# Designing an antibody against the biofilm growth-associated repressor

The target is the biofilm growth-associated repressor from Pseudomonadota, possibly one domain of it. Its binding site spans helices, strands and loops, mixing many arginines and lysines with polar, acidic and hydrophobic residues.

Target sequence: MTVRVDTDIQDAMKQAALGASEILRGLSNADRLLLMCQLSQGEANVAQLEAAVGIHQPTLSQQLGVLRRLKLVETRRTGKTDFLSH

Starting antibody Fv: VH: QVQLVQSGAEVKKPGSSVKVSCKASGGDFKYFDYSWVRQAPGQGLEWMGGIILVDDYANYAQKFQGRVTITADESTSTAYMELSSLRSEDTAVYYCARDYLEKEGDYFTYGDAFGIWGQGTTVTVSS VL: QSALTQPASVSASPGQSITISCTGTSSDIGRYNDVSWYQQHPGKAPKLLIFDVSRRPSGVSHRFSGSKSGNTASLTISGLQAEDEADYYCSSYPRINTDVFGTGTKVTVL

Computed backbone of the complex, before any changes:
């Protein structure tokens, strides 16, 4: 018995695979893995992240930007400071 | 001050290609992402694609997949967008844009927005 | 992916307040706080007014404010001035590495 995947299901699976591929690409970077590892331990601001992982500006902001666009990191503002969490 | 300066207007025939340049001034080119957004006459803004320079990785809106190529040359601080197989409905103003970077004291954070825009490049496709 | 829905036009007199809506779905507006707003005068490039739903970049007037509720984001312009006459676009990141713009709203100052 052959299982058929109709066109709508194939399109949905293709879009899911493209999305997963983008996430895996975003995580295939050592700096971004370190940031995710650090953020898994709790919320942090940019200065705390820089101190913890040793990634300096402007590279740090760019790496966080990639993670934000992948929806792996969110930001929350407290006073004048942005806090990041995963 | 960062500025994005785009190449001049182009008049093209259907079936041809166009390559628009976007030169960034002000340093740190490779640490930012650049997008291309177009606007047909009397129409709204339409995202075409972008390039993540830290990864040397470009992605494209599905509508343009296969016709658009976005590249960058770090040595000249210039991003490029090439659109092939032009048709009359590709007549538009093409903008490059850089991601917004909010300054917090001595640190920068991303704002998930297009903070700096080029002046636009008019591309007219006619026979 | 469909464009975010905005009213085609909004008008008011100087000094009044207006609100421009930007309606999408839970996947583009409702779930994430990646909404931005742009002002575009005729013949000019867009200018960023609001990012992250409600934050103003440096140099943008406090007359501009943003908010969202459910699947609708809103831009409010208080104390309307003649120079506010322009087109306004919202934007969001509804999918990974994919931007979507709203349909645009023409603001007319009477």
């Amino acid at each position: 018995m052959t299982v058929r995947v109709d066109t709508d299901i194939q399109d949905a699976m293709k879009q899911a695979a493209l999305g997963a591929s983008e996430i895996l690409r975003g995580l295939s970077n050592a700096d971004r893995l370190l940031l995710m590892c650090q953020l898994s331990q709790g919320e942090a601001n940019v200065a705390q992240l820089e101190a913890a992982v040793g990634i300096h500006q402007p590279t740090l902001s760019q790496q966080l930007g990639v993670l934000r666009r992948l929806k792996l990191v969110e930001t929350r503002r407290t006073g004048k400071t942005d806090f990041l969490s995963h | 001050q960062v500025q994005l300066v785009q190449s001049g207007a182009e008049v093209k025939k259907p079936g041809s290609s166009v390559k628009v340049s976007c030169k960034a001034s002000g340093g740190d080119f490779k640490y930012f992402d650049y997008s291309w957004v177009r606007q047909a006459p009397g129409q709204g803004l339409e995202w075409m694609g972008g390039i993540i320079l830290v990864d040397d990785y470009a992605n494209y809106a599905q509508k343009f997949q296969g016709r658009v190529t976005i590249t960058a040359d770090e040595s000249t601080s210039t991003a490029y967008m090439e659109l092939s197989s032009l048709r009359s409905e590709d007549t538009a103003v093409y903008y490059c844009a850089r991601d917004y970077l909010e300054k917090e004291g001595d640190y920068f954070t991303y704002g998930d927005a297009f903070g700096i825009w080029g002046q636009g490049t008019t591309v007219t496709v006619s026979s | 992916q469909s464009a975010l829905t905005q009213p085609a036009s909004v008008s008011a007199s100087p000094g009044q307040s207006i609100t421009i809506s930007c309606t999408g779905t839970s996947s583009d507006i409702g779930r994430y706080n990646d909404v931005s707003w742009y002002q575009q005068h005729p013949g000019k490039a867009p200018k960023l007014l609001i990012f992250d739903v409600s934050r103003r970049p440096s140099g943008v007037s406090h007359r501009f404010s943003g908010s969202k509720s459910g699947n609708t984001a809103s831009l409010t312009i208080s104390g309307l001035q003649a120079e506010d006459e322009a087109d306004y676009y919202c934007s969001s990141y509804p999918r990974i590495n994919t931007d979507v713009f709203g349909t645009g709203t023409k603001v007319t100052v009477l």

H: and L: mark the antibody's heavy and light chains, and residues without a prefix belong to the target. Numbering is sequential along each chain, not by an antibody scheme. All structures and binding outcomes here are computed, not measured. Each candidate is built on and compared with the reference, the best design so far, and its replacements carry forward only if it becomes the new reference.

## The heavy-chain loops around Gln62 and Arg69

Q: Is binding impaired by H: valine 54 to serine with H: tyrosine 110 to histidine?

A: Not at all; it is predicted to be enhanced, and this becomes the reference. In CDR-H2, the smaller, polar H:Ser54 still rests against Gln62. In CDR-H3, H:Tyr110 lies against Gly65 and Arg69 and hydrogen-bonds to Arg68 through its backbone, whereas H:His110 only grazes Arg68. These thinner contacts do not explain the gain, and neither replacement can be credited alone.

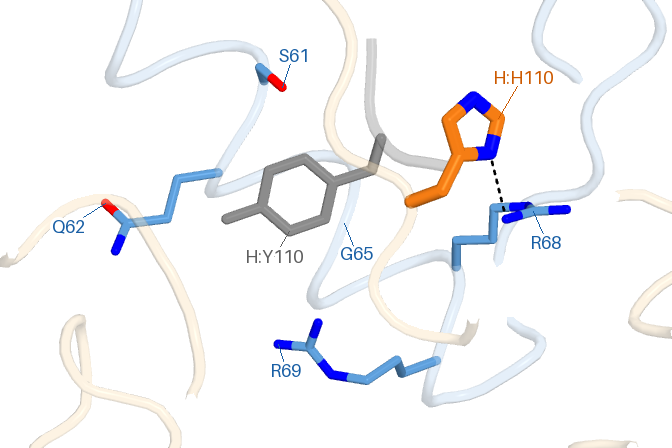
H: tyrosine 110 to histidine near Gly65, Arg68 and Arg69, with the old side chain gray, the new one orange and target residues blue. Each close-up shows one of several predicted models, with close polar atoms joined by dashes; the text goes by what most predictions agree on, which may be fewer bonds.

Q: Rank H: isoleucine 52 to leucine against the reference: which binds more strongly?

A: The reference is predicted to. H:Ile52 in CDR-H2 brushes Arg25 and Val66, while leucine makes no lasting contact, and H:Tyr57 stops packing against Glu22. Moving the side chain's branch point may unsettle its neighbours.

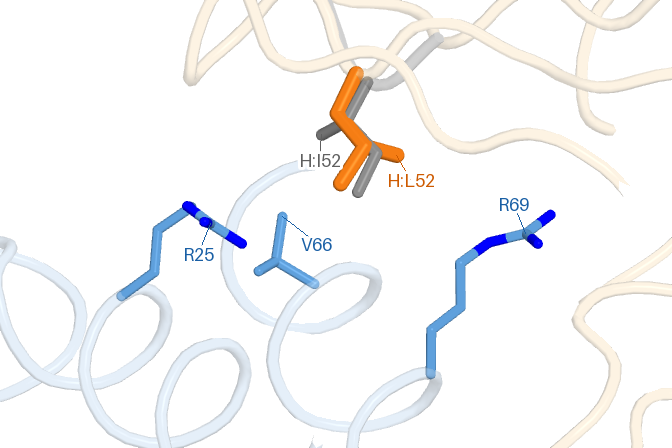
H: isoleucine 52 to leucine, with Arg25, Val66 and Arg69.

Q: Evaluate H: aspartate 99 to glutamate: better binder, worse binder, or equivalent?

A: A better binder in the prediction, and the new reference. This CDR-H3 position gives up its faint contact with Arg69. Elsewhere, H:Phe108 gains packing against Val46 and Asp82, and L:Tyr93 gains a hydrogen bond to the Arg69 backbone, so the benefit may be indirect.

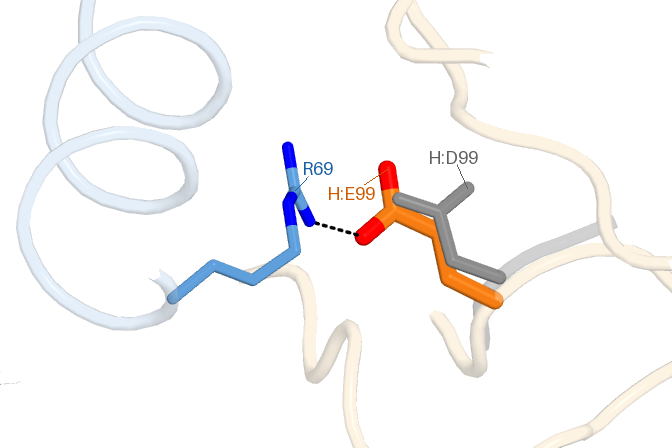
H: aspartate 99 to glutamate, with Arg69.

Q: For H: glycine 111 to glutamate, what is the direction of any change in binding?

A: Downward: predicted binding deteriorates. H:Gly111 in CDR-H3 only grazes Arg69. Glutamate forms a salt bridge with Arg68 but sits near the negative Asp82, and H:Asp106 loses its contacts with Val46 and Lys80. Repulsion and loop rearrangement may outweigh the new bridge in this setting.

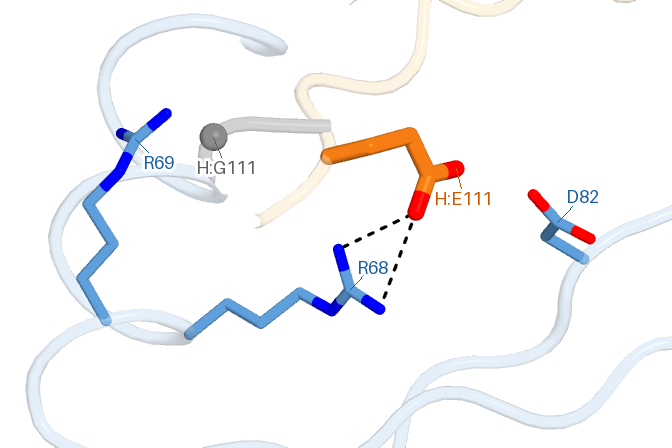
H: glycine 111 to glutamate, with Arg68, Arg69 and Asp82.

## Both chains along the stretch from Gln62 to Lys71

Q: Is there any binding benefit from L: tyrosine 93 to aspartate?

A: None; it is a predicted liability. L:Tyr93 in CDR-L3 lies against Arg69 and Lys71 and hydrogen-bonds to both. Aspartate keeps only the bond from its own backbone to Lys71. A broad ring seems to suit these long side chains better than a short acid does, despite their positive charge.

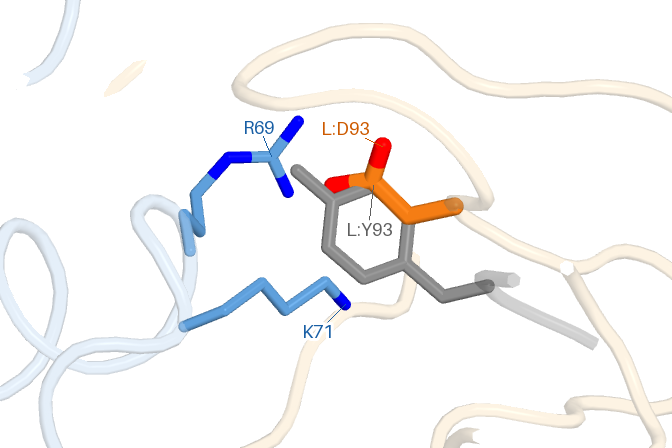
L: tyrosine 93 to aspartate, with Arg69 and Lys71.

Q: Is H: lysine 30 to threonine with H: histidine 110 to tyrosine a gain, a loss, or neutral for binding?

A: A predicted loss. In CDR-H1, H:Thr30 lacks the backbone hydrogen bond that lysine makes to Gln62. The restored H:Tyr110 packs against Gly65 and Arg68, bonding to Arg68 through its backbone instead of its side chain. Either replacement could be responsible.

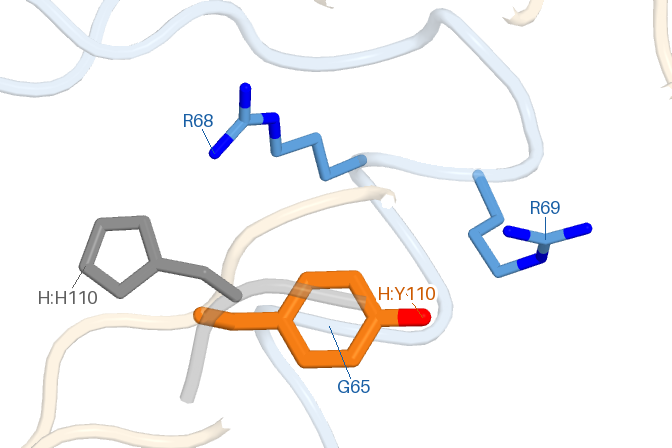
H: histidine 110 to tyrosine, with Gly65, Arg68 and Arg69.

## CDR-H2 facing Glu22, Arg25 and Arg32

Q: Is binding impaired by H: aspartate 55 to proline?

A: Yes, severely, according to the prediction. H:Asp55 forms salt bridges with Arg25 and Arg32, while proline scarcely reaches Arg32. Losing the charge probably matters, and proline's rigid backbone may also distort the loop, since H:Ser54 leaves Gln62.

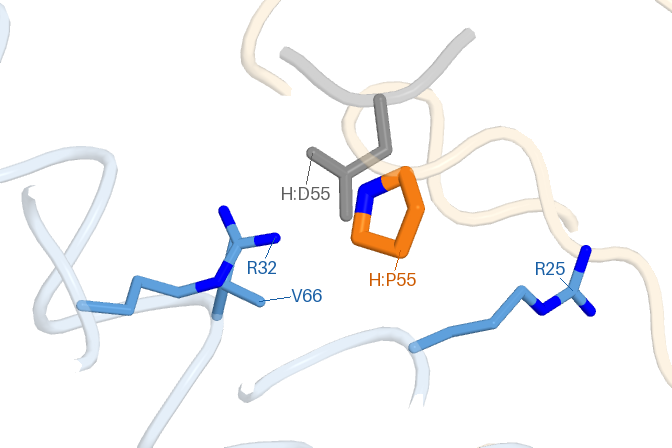
H: aspartate 55 to proline, with Arg25, Arg32 and Val66.

Q: Rank H: tyrosine 57 to histidine against the reference: which binds more strongly?

A: The candidate appears stronger in the model and becomes the reference. Like tyrosine, H:His57 packs against Glu22 and Arg25 and hydrogen-bonds to Glu22, but it adds a hydrogen bond to Arg25. Its ring nitrogens can donate and accept, which plausibly suits an acid and a base side by side.

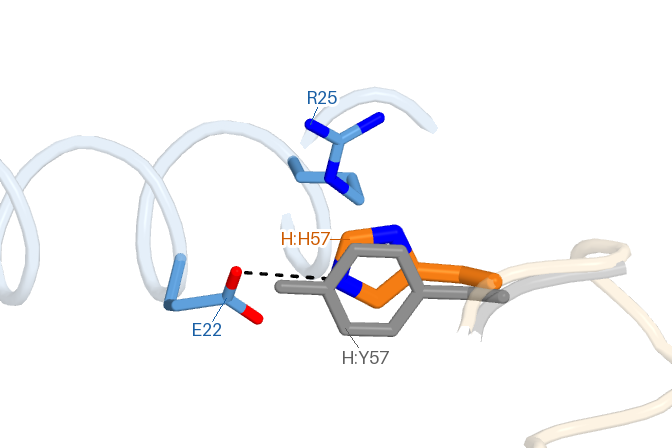
H: tyrosine 57 to histidine, with Glu22 and Arg25.

Q: Evaluate H: histidine 57 to arginine with H: tyrosine 107 to aspartate: better binder, worse binder, or equivalent?

A: A far worse binder, as computed. H:Arg57 forms a salt bridge with Glu22 but loses the hydrogen bond to Arg25. In CDR-H3, H:Tyr107 lies against Gln57, Pro58 and Ser61, whereas aspartate merely skims Val46, Lys80 and Thr81. H:Phe108 also loses some packing. The two replacements' effects cannot be separated here.

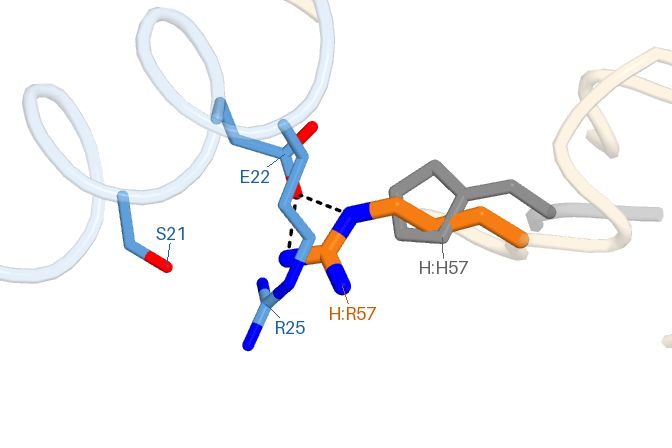
H: histidine 57 to arginine, with Ser21, Glu22 and Arg25.

## The packing surfaces of CDR-H3 and CDR-L3

Q: For H: tyrosine 107 to aspartate with L: isoleucine 96 to threonine, what is the direction of any change in binding?

A: Steeply downward in the prediction. H:Asp107 trades the tyrosine's contacts with Gln57, Pro58 and Ser61 for a hydrogen bond to the Asp82 backbone. L:Thr96 keeps Leu70 but loses Ile23, and H:Phe108 leaves Val46 and Thr75. New salt bridges elsewhere apparently cannot make up for the lost packing.

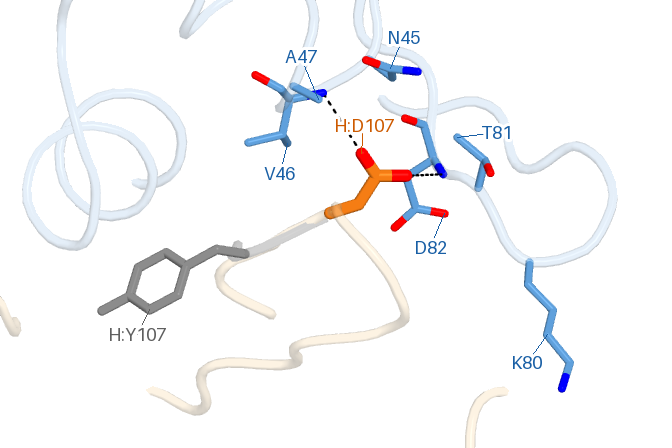
H: tyrosine 107 to aspartate, with Val46, Lys80, Thr81 and Asp82, and the old binder overlaid on the new pose.

Q: Is there any binding benefit from L: isoleucine 96 to threonine alone?

A: None; the model marks it a liability. L:Ile96 rests against the hydrophobic Ile23 and Leu70, while the smaller, polar threonine holds neither steadily. The loss is milder than for the preceding pair, suggesting that H:Asp107 adds harm there.

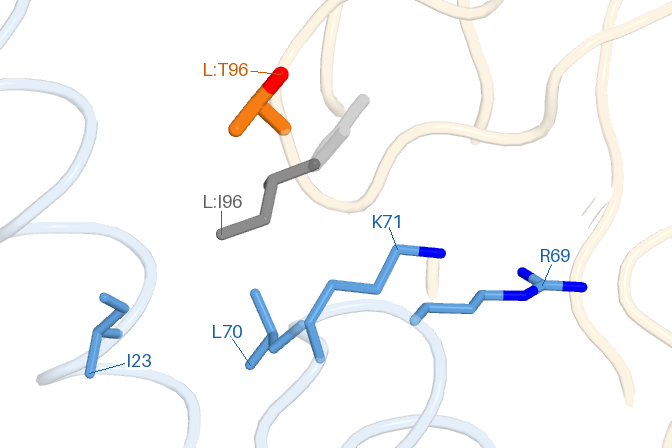
L: isoleucine 96 to threonine, with Ile23 and Leu70.

Q: Is H: phenylalanine 108 to isoleucine a gain, a loss, or neutral for binding?

A: Neutral, as predicted, so the reference stays. H:Phe108 nestles among Val46, Leu64, Thr75, Asp82 and Leu84, while isoleucine keeps only Val46 and Asp82. A smaller hydrophobic side chain seems sufficient.

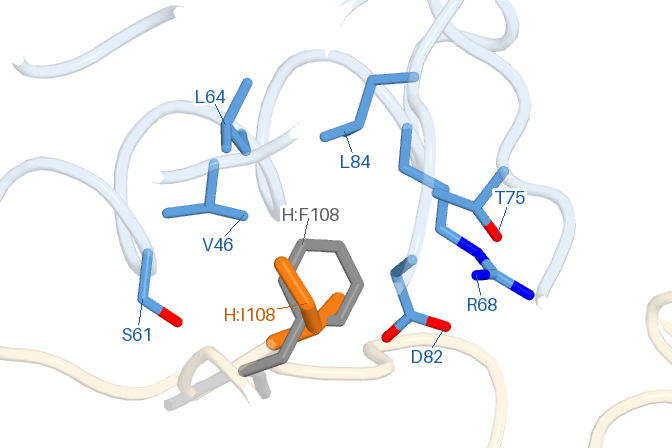
H: phenylalanine 108 to isoleucine, with Val46, Leu64, Thr75, Asp82 and Leu84.

Q: Is binding impaired by H: glycine 111 to glutamate when the reference carries H:His57?

A: No, predicted binding is preserved, and the reference stays. Glycine's backbone hydrogen bond to Arg69 gives way to a salt bridge with Arg77, while H:Asp106 and H:Phe108 lose Val46. This time the glutamate shows no close approach to Asp82, which may explain why it is tolerated.

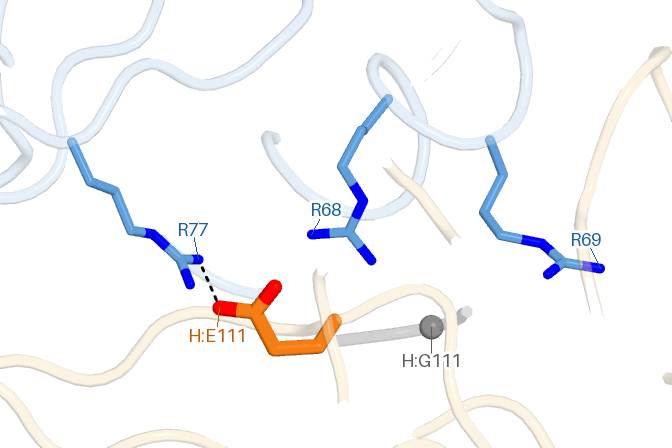
H: glycine 111 to glutamate, with Arg68, Arg69 and Arg77.

## The Glu22 and Arg25 pair

Q: Rank H: histidine 57 to phenylalanine against the reference: which binds more strongly?

A: The reference is expected to bind more strongly. Phenylalanine still leans on Arg25 but loses both hydrogen bonds and the packing against Glu22. The ring's polar atoms therefore seem to matter.

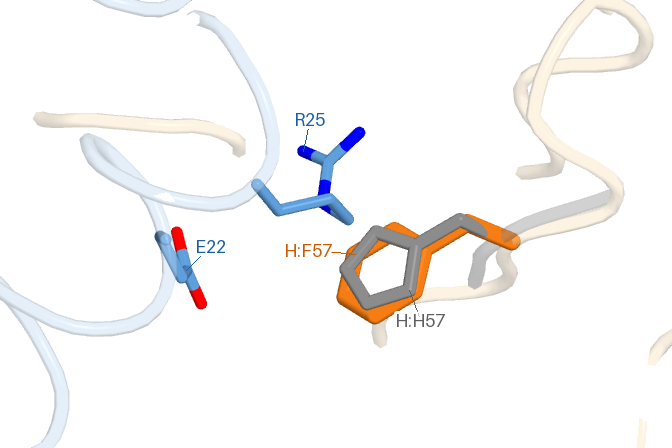
H: histidine 57 to phenylalanine, with Glu22 and Arg25.

Q: Evaluate H: histidine 57 to glycine: better binder, worse binder, or equivalent?

A: A far worse binder in the model. Without a side chain, H:Gly57 holds neither Glu22 nor Arg25. The drop exceeds that for phenylalanine, suggesting that packing counts too, though glycine may also loosen the loop.

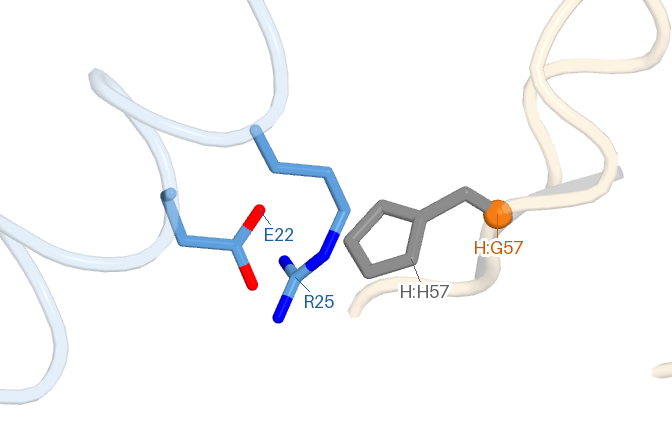
H: histidine 57 to glycine, with Glu22 and Arg25.

## Arg69 and the neighbouring strands

Q: For L: aspartate 99 to glycine, what is the direction of any change in binding?

A: Downward: predicted binding deteriorates sharply. L:Asp99 in CDR-L3 forms a salt bridge with Arg69 that glycine cannot make, and the hydrogen bonds from H:His110 to Arg68 and H:Gly111 to Arg69 vanish too. H:Asp33 picks up a bridge to Arg69, but appears to be a poor substitute.

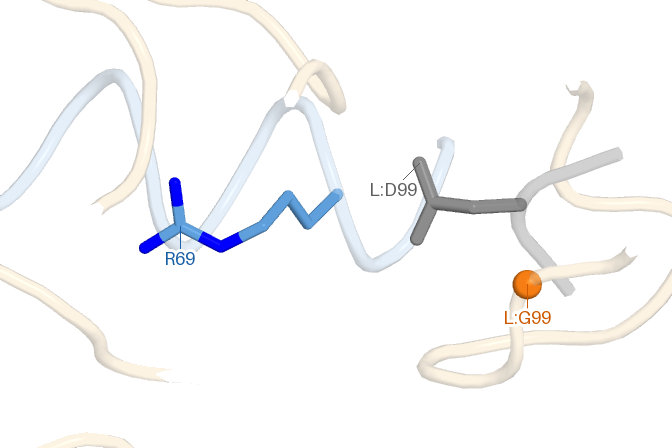
L: aspartate 99 to glycine, with Arg69.

Q: Is there any binding benefit from H: phenylalanine 108 to glutamine with L: arginine 31 to glycine?

A: None; the pair is a computed liability. Polar H:Gln108 leaves the patch around Val46, Leu64 and Leu84 and makes a backbone hydrogen bond to Ser61. In CDR-L1, L:Gly31 loses the salt bridge to Glu74. Either loss could contribute.

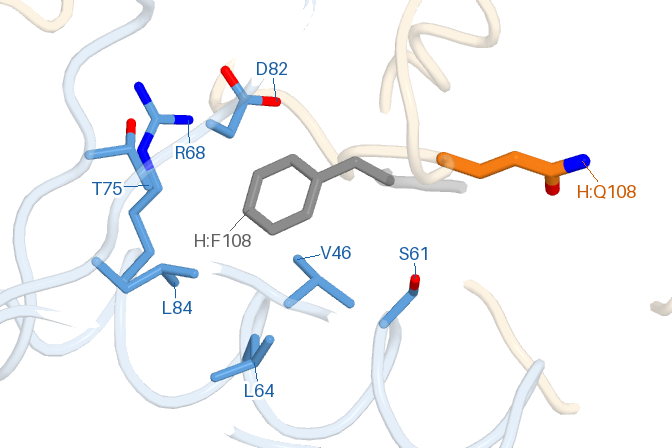
H: phenylalanine 108 to glutamine, with Val46, Ser61, Leu64 and Leu84.

Q: Is H: tyrosine 107 to aspartate with H: glycine 111 to glutamate a gain, a loss, or neutral for binding?

A: Neutral in the prediction, so the reference stays. H:Asp107 rests against Val46 instead of Gln57, Pro58 and Ser61. H:Glu111 exchanges the backbone bond to Arg69 for salt bridges with Arg68 and Arg77. These bridges and new H:His110 contacts with Ser61 and Gln62 may offset the missing tyrosine, so the cost of H:Asp107 seems to depend on its partners.

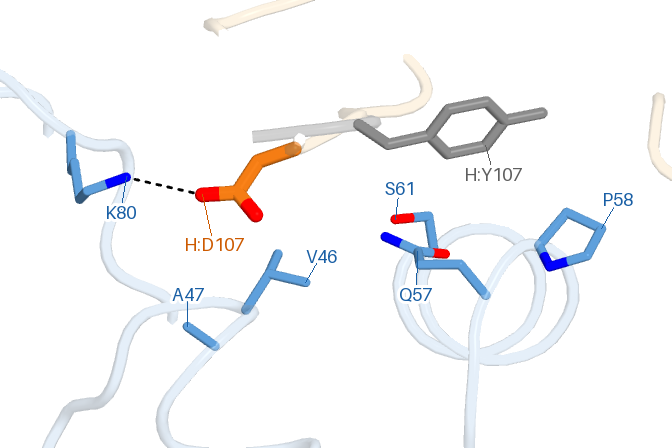
H: tyrosine 107 to aspartate, with Val46, Gln57, Pro58 and Ser61.

## The interface as a whole

The best design carries H: valine 54 to serine, H: tyrosine 57 to histidine, H: aspartate 99 to glutamate and H: tyrosine 110 to histidine, with the light chain unchanged. It is predicted to bind far better than the start, with moderate confidence in the modelled interface.

Final design: VH: QVQLVQSGAEVKKPGSSVKVSCKASGGDFKYFDYSWVRQAPGQGLEWMGGIILSDDHANYAQKFQGRVTITADESTSTAYMELSSLRSEDTAVYYCAREYLEKEGDYFTHGDAFGIWGQGTTVTVSS VL: QSALTQPASVSASPGQSITISCTGTSSDIGRYNDVSWYQQHPGKAPKLLIFDVSRRPSGVSHRFSGSKSGNTASLTISGLQAEDEADYYCSSYPRINTDVFGTGTKVTVL

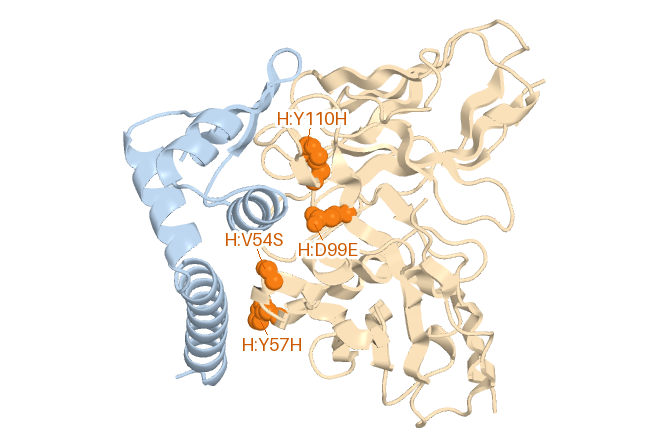
The whole final complex, with the target pale blue, the binder pale orange and side chains that differ from the start as orange spheres.

The predictions favor well-placed acids facing the target's arginines, especially H:Asp55 at Arg32 and L:Asp99 at Arg69. They also favor a polar ring, H:His57, that packs against and hydrogen-bonds to both Glu22 and Arg25. H:Glu99 is preferred to aspartate despite lacking a steady contact, while H:Ser54 and H:His110 are supported only as a pair.

For packing, they favor aromatic L:Tyr93 along Arg69 and Lys71, hydrophobic L:Ile96 against Ile23 and Leu70, and either H:Phe108 or H:Ile108 near Val46. H:Tyr107 is the safer choice beside Pro58, since aspartate there breaks even only alongside H:Glu111.

They argue against putting glycine or proline in place of the key polar side chains, and against trading packing residues for small polar ones. Although the site is rich in positive charge, none of the candidates that add an extra acid improves predicted binding.